# Redesigning a minibinder against a Chitinophagaceae PKD domain-containing protein

The target is a PKD domain-containing protein from Chitinophagaceae.

Target sequence: MLAAIATISSCSKAIDCVLEGATTSISATKDASNVKQYTFKPGYLGSHSVSTVDWDFGDGQKTTTTGVASVVHTYATAGTKQVKATIKIKNKNKTCSAMPQKAVEVQ

Starting binder: NDEMESMSAEDLEEIVANLLELFKQNRGNPHVRRRIIRRIMRIVRVLERKLSPEEMARLRRKIYLVINA

Modelled complex:
């Protein structure tokens, strides 16, 4: 499993966005009946709101969801899939992006 | 909020680790550090219901050492 954490490069950066990004995650749940089917949900423990999530399932398939909605994805093949979520976080006039990642071992 | 409660202990601990790393990187920013601590403590309260007493003791010690380093 890989975690991507934005490094603060200067004090003039939007510290709020880096903090918001550190509270994101990917939840992955394997289906009880189909070992190649997963439900993914964005995790966000910050104080604002998630607007959109761009999913890259690590198999060439991608999709976009709104808010913290779950998405169901069925893999065609077994193997390690590097799942990436680009989470857009909105606070009034500001937006932040975070890109958590998770390795999923598909059977 | 129900979202934290539905997350696995593993996912929550990963977020705490990320916040602790961000805390280390913000030595000169007490306002940011206080915000990080508040978020860690919210997560710790949920983790108390998911972790054994031994696991919680190890987590609290890890947090204490980083915050007071």
């Amino acid at each position: 499993m890989l975690a991507a954490i934005a490094t603060i490069s200067s004090c003039s950066k939007a510290i709020d966005c880096v903090l918001e990004g550190a509270t994101t995650s990917i939840s992955a749940t394997k289906d009880a009946s189909n070992v190649k089917q997963y439900t993914f949900k964005p995790g966000y423990l910050g104080s604002h709101s998630v607007s959109t999530v761009d999913w890259d399932f690590g198999d060439g398939q991608k999709t976009t969801t709104t808010g913290v909605a779950s998405v169901v994805h069925t893999y065609a093949t077994a193997g390690t899939k590097q799942v990436k979520a680009t989470i857009k976080i909105k606070n009034k006039n500001k937006t932040c992006s975070a890109m958590p990642q998770k390795a999923v071992e598909v059977q | 909020n129900d979202e934290m409660e539905s997350m696995s202990a593993e996912d929550l601990e990963e977020i705490v680790a990320n916040l602790l790393e961000l805390f280390k990187q913000n030595r000169g920013n007490p306002h940011v550090r206080r915000r990080i601590i508040r978020r860690i403590m919210r997560i710790v309260r949920v983790l108390e219901r998911k972790l054994s007493p031994e696991e919680m003791a190890r987590l609290r010690r890890k947090i204490y050492l980083v915050i007071n380093a």

All structures and binding effects described here were computed, not measured.

## Trial 1: L22G

The swap L22G was predicted to diminish binding. In the starting design, the first parent, L22 on the binder's second helix lay against the target's V18 and L19. The glycine variant could not be placed reliably on the target. Glycine probably left that hydrophobic patch uncovered, and may also have loosened the helix.

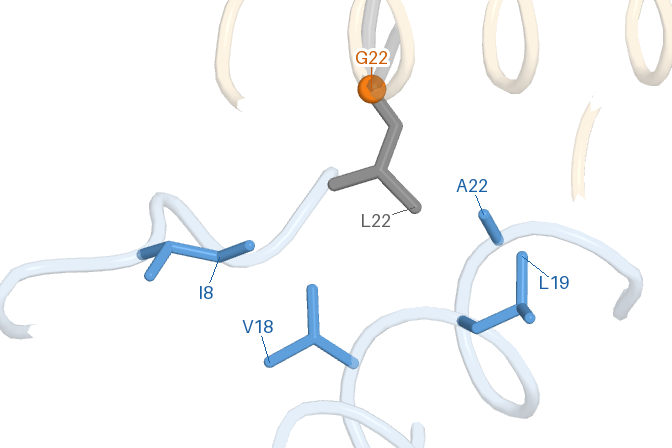
L22G near target V18 and L19, with the variant overlaid on the parent's pose (old side chain gray, new one orange, target residues blue). Throughout, dashed lines are the polar contacts of just the one model drawn; the discussion ignores those that don't recur across predictions.

## Trial 2: N26L

N26L brought a predicted gain and became the parent. Neither the asparagine nor the leucine at this loop position kept a consistent contact with the target, so the contacts do not explain the improvement.

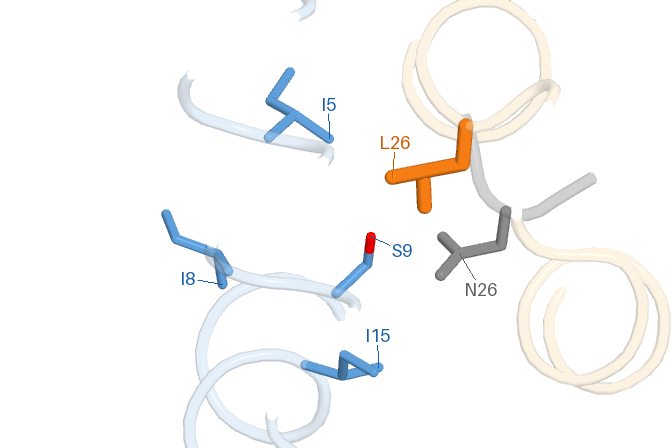
N26L, shown with target I5, I8, S9 and I15.

## Trial 3: E14D

E14D was predicted to be tolerated, with no clear benefit, and the parent stayed. On the second helix, E14 had grazed the target's S25 and K102, while the shorter aspartate grazed only K102. Elsewhere, binder I15 picked up target T24, and binder R39 picked up target T23. The swap preserved the charge of a marginal contact, which may be why it mattered little.

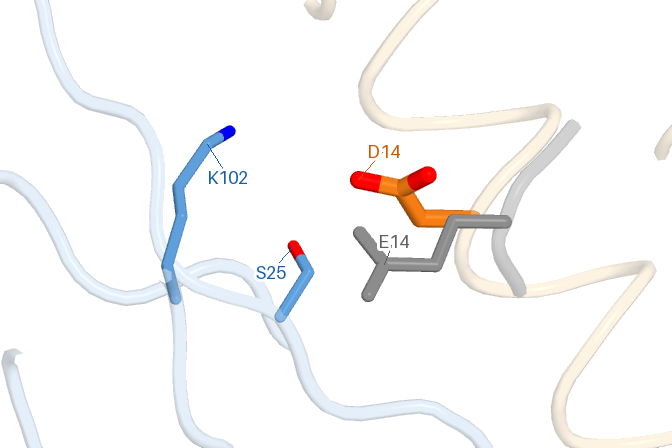
E14D beside target S25 and K102.

## Trial 4: M4A and H31G

Together, M4A and H31G were predicted to boost binding greatly, and both were carried forward. Position 4, in the first helix, touched the target's L45 as either methionine or alanine. Position 31, in the third helix, had no lasting target contact before or after. Binder L19 newly met target A22. Smaller side chains may have let the binder settle more closely, but neither swap can be credited alone.

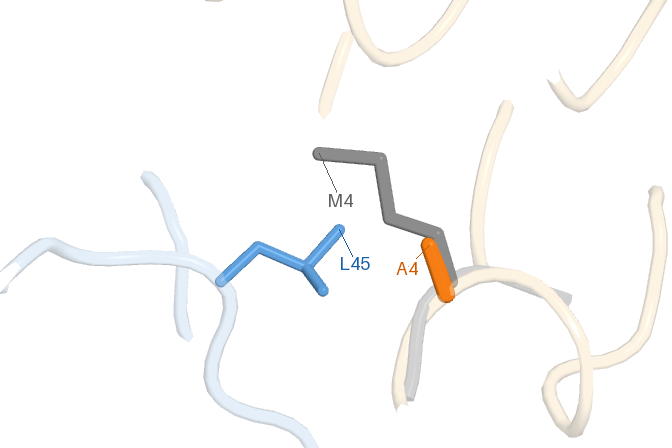
M4A next to target L45.

## Trial 5: M56L

The predicted effect of M56L was neutral, and it was not kept. This fourth-helix position stayed clear of the target with either residue, so trading one hydrophobic side chain for another presumably left the interface undisturbed.

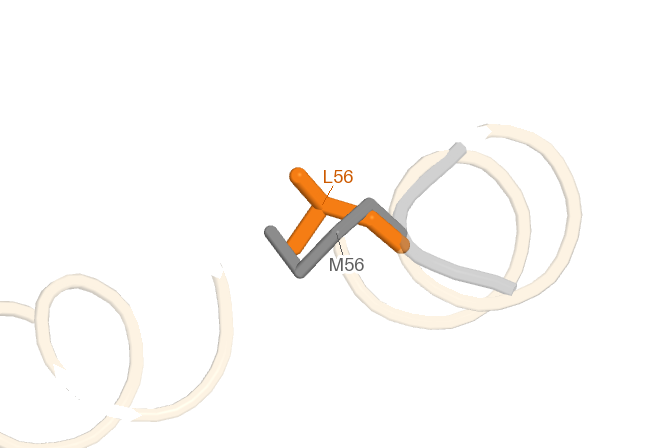
M56L, with no target residue near enough to draw.

## Trial 6: I15M and R39N

I15M with R39N produced a large predicted loss and was dropped. The binder's I15, on the second helix, had nestled against target T23, T24, S25 and L45; methionine no longer reached S25. On the third helix, R39 had formed a salt bridge with target E20, whereas the short, neutral asparagine only brushed T23. A new hydrogen bond from binder R42 to the backbone of target L45 evidently did not compensate. Either swap could have been responsible.

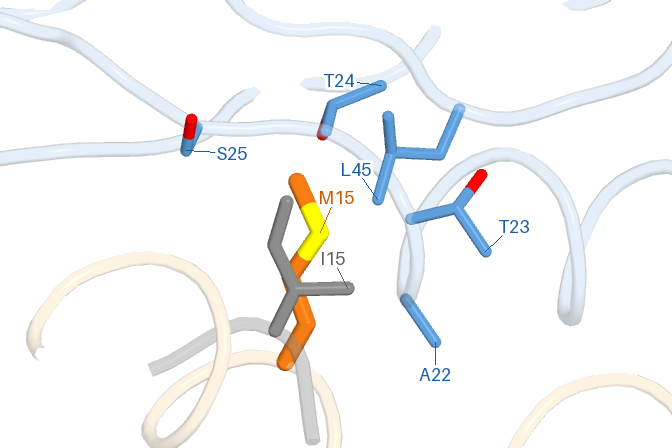
I15M among target T23, T24, S25 and L45.

## Trial 7: I15L

I15L was predicted to be very damaging, so isoleucine stayed. Leucine touched the same target residues, T23, T24, S25 and L45. However, binder N18 lost its contact with target A22, while binder R39 gained one with target T23. Leucine branches one carbon farther from the backbone than isoleucine, so this site appears to select for shape as well as hydrophobicity.

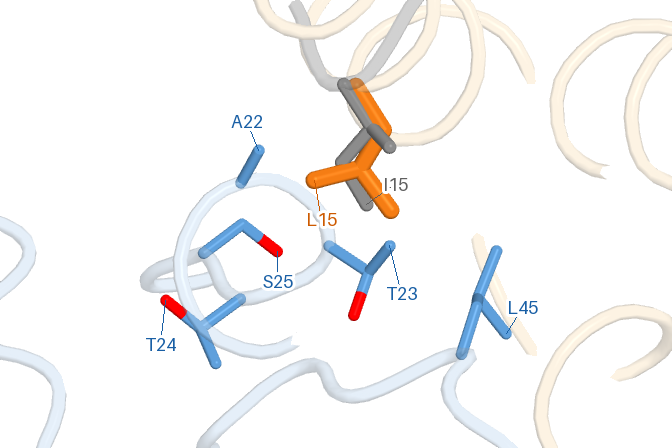
I15L with target A22, T23, T24, S25 and L45.

## Trial 8: L22R and R39H

The predicted effect of L22R with R39H was negative, and the parent was retained. Arginine at 22 still met the target's V18 but lost its L19. Histidine at 39 gave up the salt bridge to target E20 and only skimmed T23, L45 and G46. The pair put a charge on a hydrophobic patch and removed one from beside an acid, and either could explain the loss.

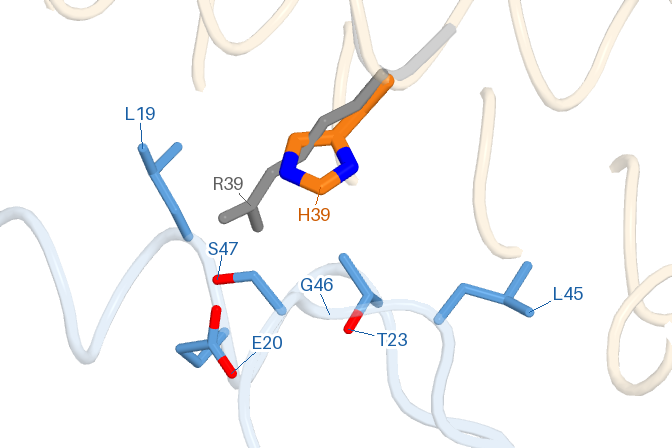
R39H near target E20, T23, L45 and G46.

## Trial 9: M7L and L22F

Combining M7L and L22F was predicted to diminish binding sharply, and neither was adopted. Position 7, in the loop after the first helix, still touched the target's L45, but binder E3 no longer did. Phenylalanine at 22 lay against target V18 and A22 instead of V18 and L19. Both swaps were hydrophobic for hydrophobic, which points to poorer fit as the likely problem.

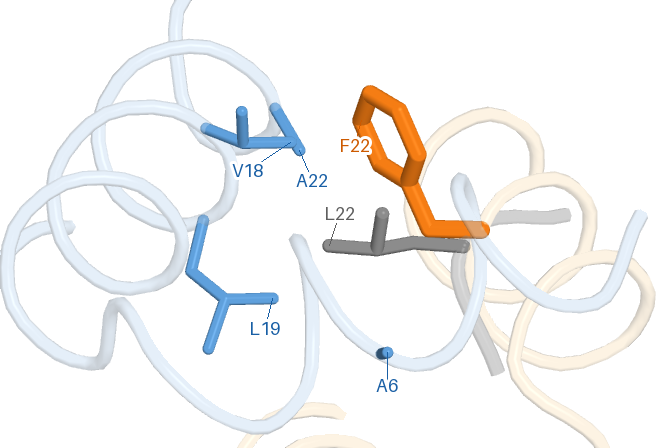
L22F beside target V18, L19 and A22.

## Trial 10: I43L

I43L led to a large predicted loss and was discarded. From the third helix, I43 had rested against the target's L45, which leucine scarcely reached. As at binder position 15, moving the branch point seems to have spoiled a close fit.

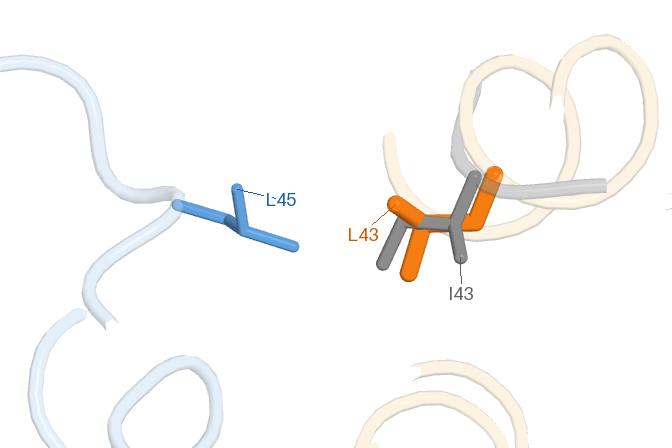
I43L facing target L45.

## Trial 11: A4W and L19N

For A4W with L19N, the predicted effect was strongly negative, leaving the parent in place. Tryptophan kept position 4 on the target's L45. On the second helix, binder L19 had leaned on target A22, and asparagine hydrogen-bonded to that residue's backbone instead. Binder R39 gained target T23, but binder E3 lost target L45 and binder N18 lost target A22. The bulky ring may have displaced its neighbors, or the hydrogen bond may not have repaid the lost hydrophobic contact.

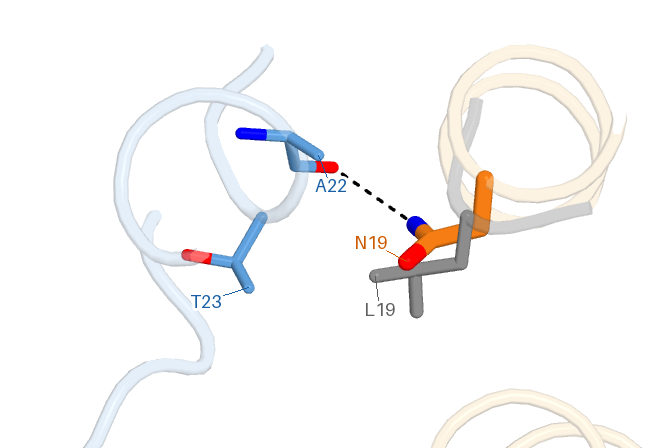
L19N with target A22 and T23.

## Trial 12: L22F and V32F

The pair L22F and V32F was predicted to be highly damaging and was not kept. Phenylalanine at 22 retained the target's V18 and L19 and added its I15. On the third helix, V32 had touched target I15 and L19; phenylalanine there met S12, I15 and D16. Binder L26 also reached target I15, but binder L19 lost target A22. Two neighboring rings may have crowded this region, a reminder that added contacts need not improve a design.

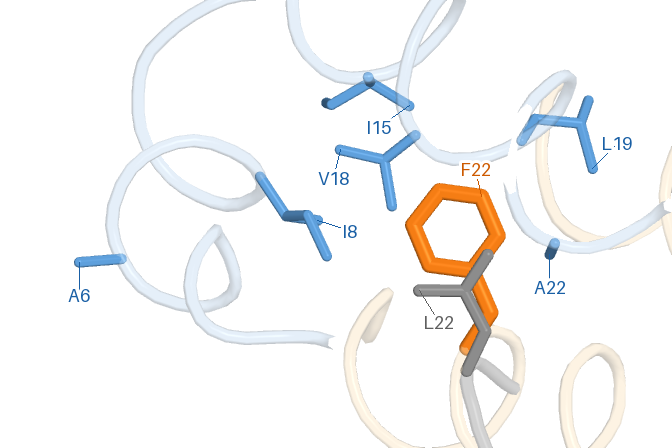
L22F near target I15, V18 and L19.

## Trial 13: I15Q and Q25M

A large predicted loss followed I15Q with Q25M, and both were dropped. The variant had no dependable bound arrangement. In the parent, binder Q25 on the second helix made no regular target contact, while binder I15 sat against target T23, T24, S25 and L45. The polar glutamine at 15 is therefore the likelier cause, although the pairing leaves this unproven.

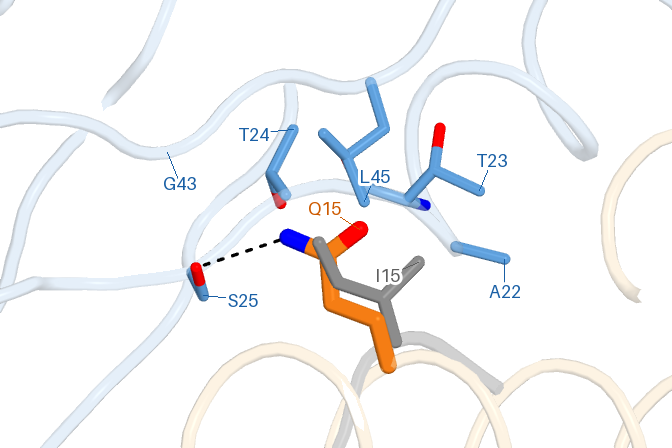
I15Q with target T23, T24, S25 and L45.

## Trial 14: A4M and D11N

A4M and D11N together were predicted to diminish binding, so the parent stood. The restored methionine touched the target's L45, as alanine had. On the second helix, D11 had lightly brushed target S25, I26, S27 and K102, whereas asparagine settled against S27. Extra bulk at 4 or the loss of a negative charge near K102 could have been the cost.

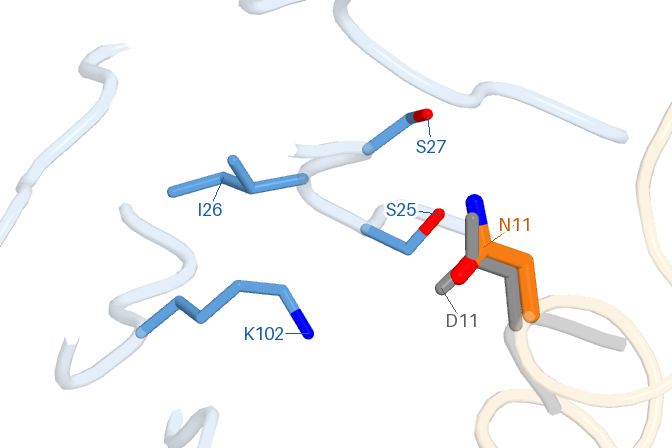
D11N beside target S25, I26, S27 and K102.

## Trial 15: I15N

I15N was predicted to be severely damaging and was rejected. With asparagine replacing the isoleucine that had met target T23, T24, S25 and L45, no trustworthy complex emerged. A short, polar side chain probably cannot fill this site, strengthening the case that it needs isoleucine's particular shape.

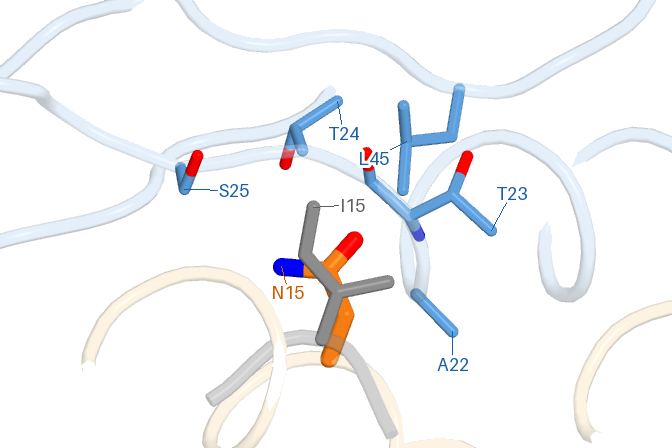
I15N among target A22, T23, T24, S25 and L45.

## Trial 16: N18I

The predicted effect of N18I was strongly negative, and asparagine stayed. N18, on the second helix, had lain against the target's A22, and the variant's position on the target was uncertain. The branched isoleucine may have been awkward here, and it cannot offer side-chain hydrogen bonds to the nearby target backbone.

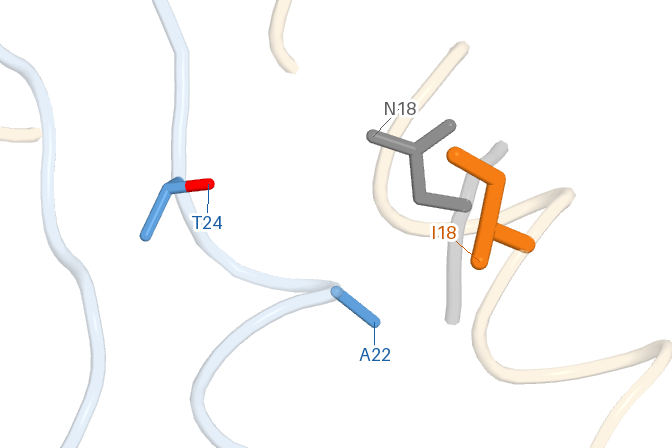
N18I near target A22 and T24.

## Trial 17: V32Y

V32Y was predicted to be tolerated, but without a gain it was not carried forward. Valine had touched the target's I15 and L19, and tyrosine kept only I15. This position apparently has room for a ring, at least while binder L22 is unchanged.

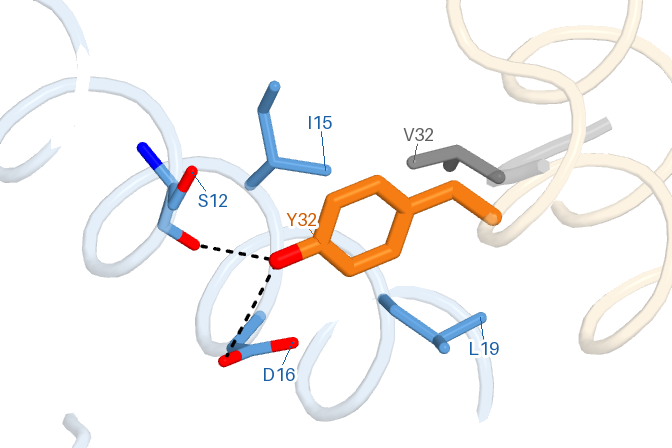
V32Y with target S12, I15, D16 and L19.

## Trial 18: L22F

On its own, L22F gave a predicted loss, and the parent was kept. Leucine had covered the target's V18 and L19, while phenylalanine touched I5, V18 and A22. The ring seems to fit this patch less well. The loss was smaller than in trials 9 and 12, suggesting that M7L and V32F added to the damage there.

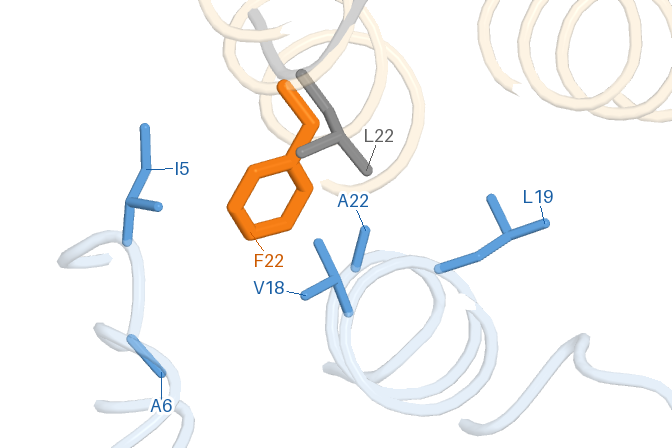
L22F with target I5, V18, L19 and A22.

## Trial 19: D11P and E14D

D11P with E14D was predicted to boost binding greatly, and this variant became the parent. Proline rested on the target's S27, replacing aspartate's glancing contacts. D14 formed a salt bridge with target K102, which E14 had only grazed. Binder E10 also paired with K102, and binder N18 hydrogen-bonded to the backbone of target A22 and T24.

Proline is often accommodated near the start of a helix, and here it may have positioned the flanking acids. E14D alone had been neutral in an earlier parent, so the gain probably required the proline, by itself or in combination.

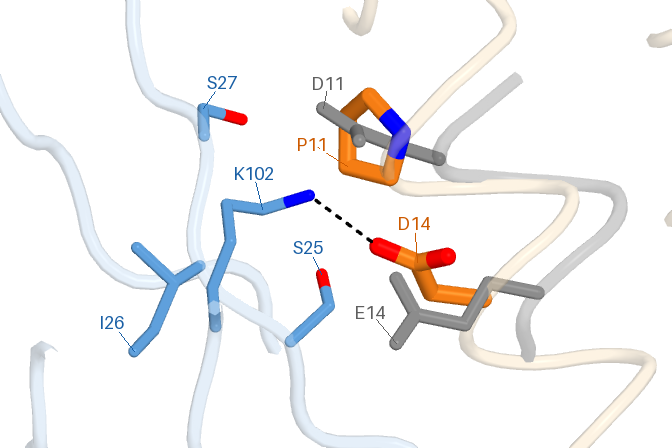
D11P and E14D beside target S25, I26, S27 and K102.

## The resulting design

The best design carried M4A, D11P, E14D, N26L and H31G. It showed a large predicted gain over the start, with a confidently modelled interface.

Final binder: NDEAESMSAEPLEDIVANLLELFKQLRGNPGVRRRIIRRIMRIVRVLERKLSPEEMARLRRKIYLVINA

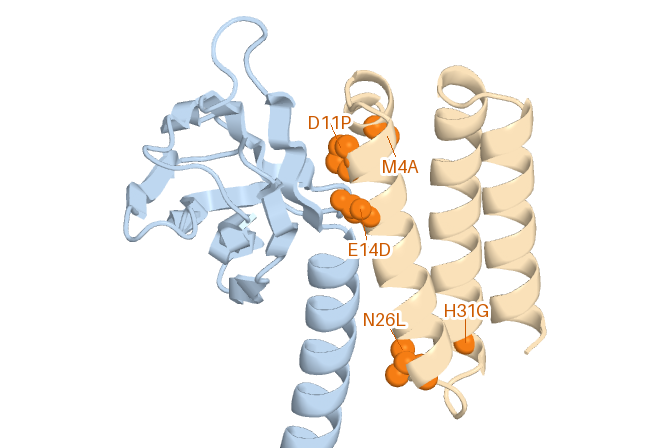
The final complex, with the target pale blue, the binder pale orange and side chains that differ from the start as orange spheres.

## What this target wants from a binder

The predictions favor closely fitted hydrophobic side chains at the center. Binder position 15 wants isoleucine against target T23, T24, S25 and L45. Target L45 is also met by binder E3, A4, M7 and I43, with isoleucine again preferred to leucine at 43. On the target's helix, binder L22 covers V18 and L19, binder L19 meets A22, and binder V32 and I36 add contact with target L19.

Around this center, the models favor matched polar partners. Binder N18 bonds to the target backbone at A22 and T24. Binder R35 and R39 pair with target D16 and E20, while binder E10 and D14 pair with target K102, on either side of P11. The binder's L26 and the combination of A4 with G31 were also favored, for less clear reasons.

The predictions argue against replacing binder I15 or I43, even with leucine, and against glycine or phenylalanine at 22 or isoleucine at 18. Removing binder R39 or L19 and enlarging A4 also look unfavorable, though those swaps were only tried alongside others.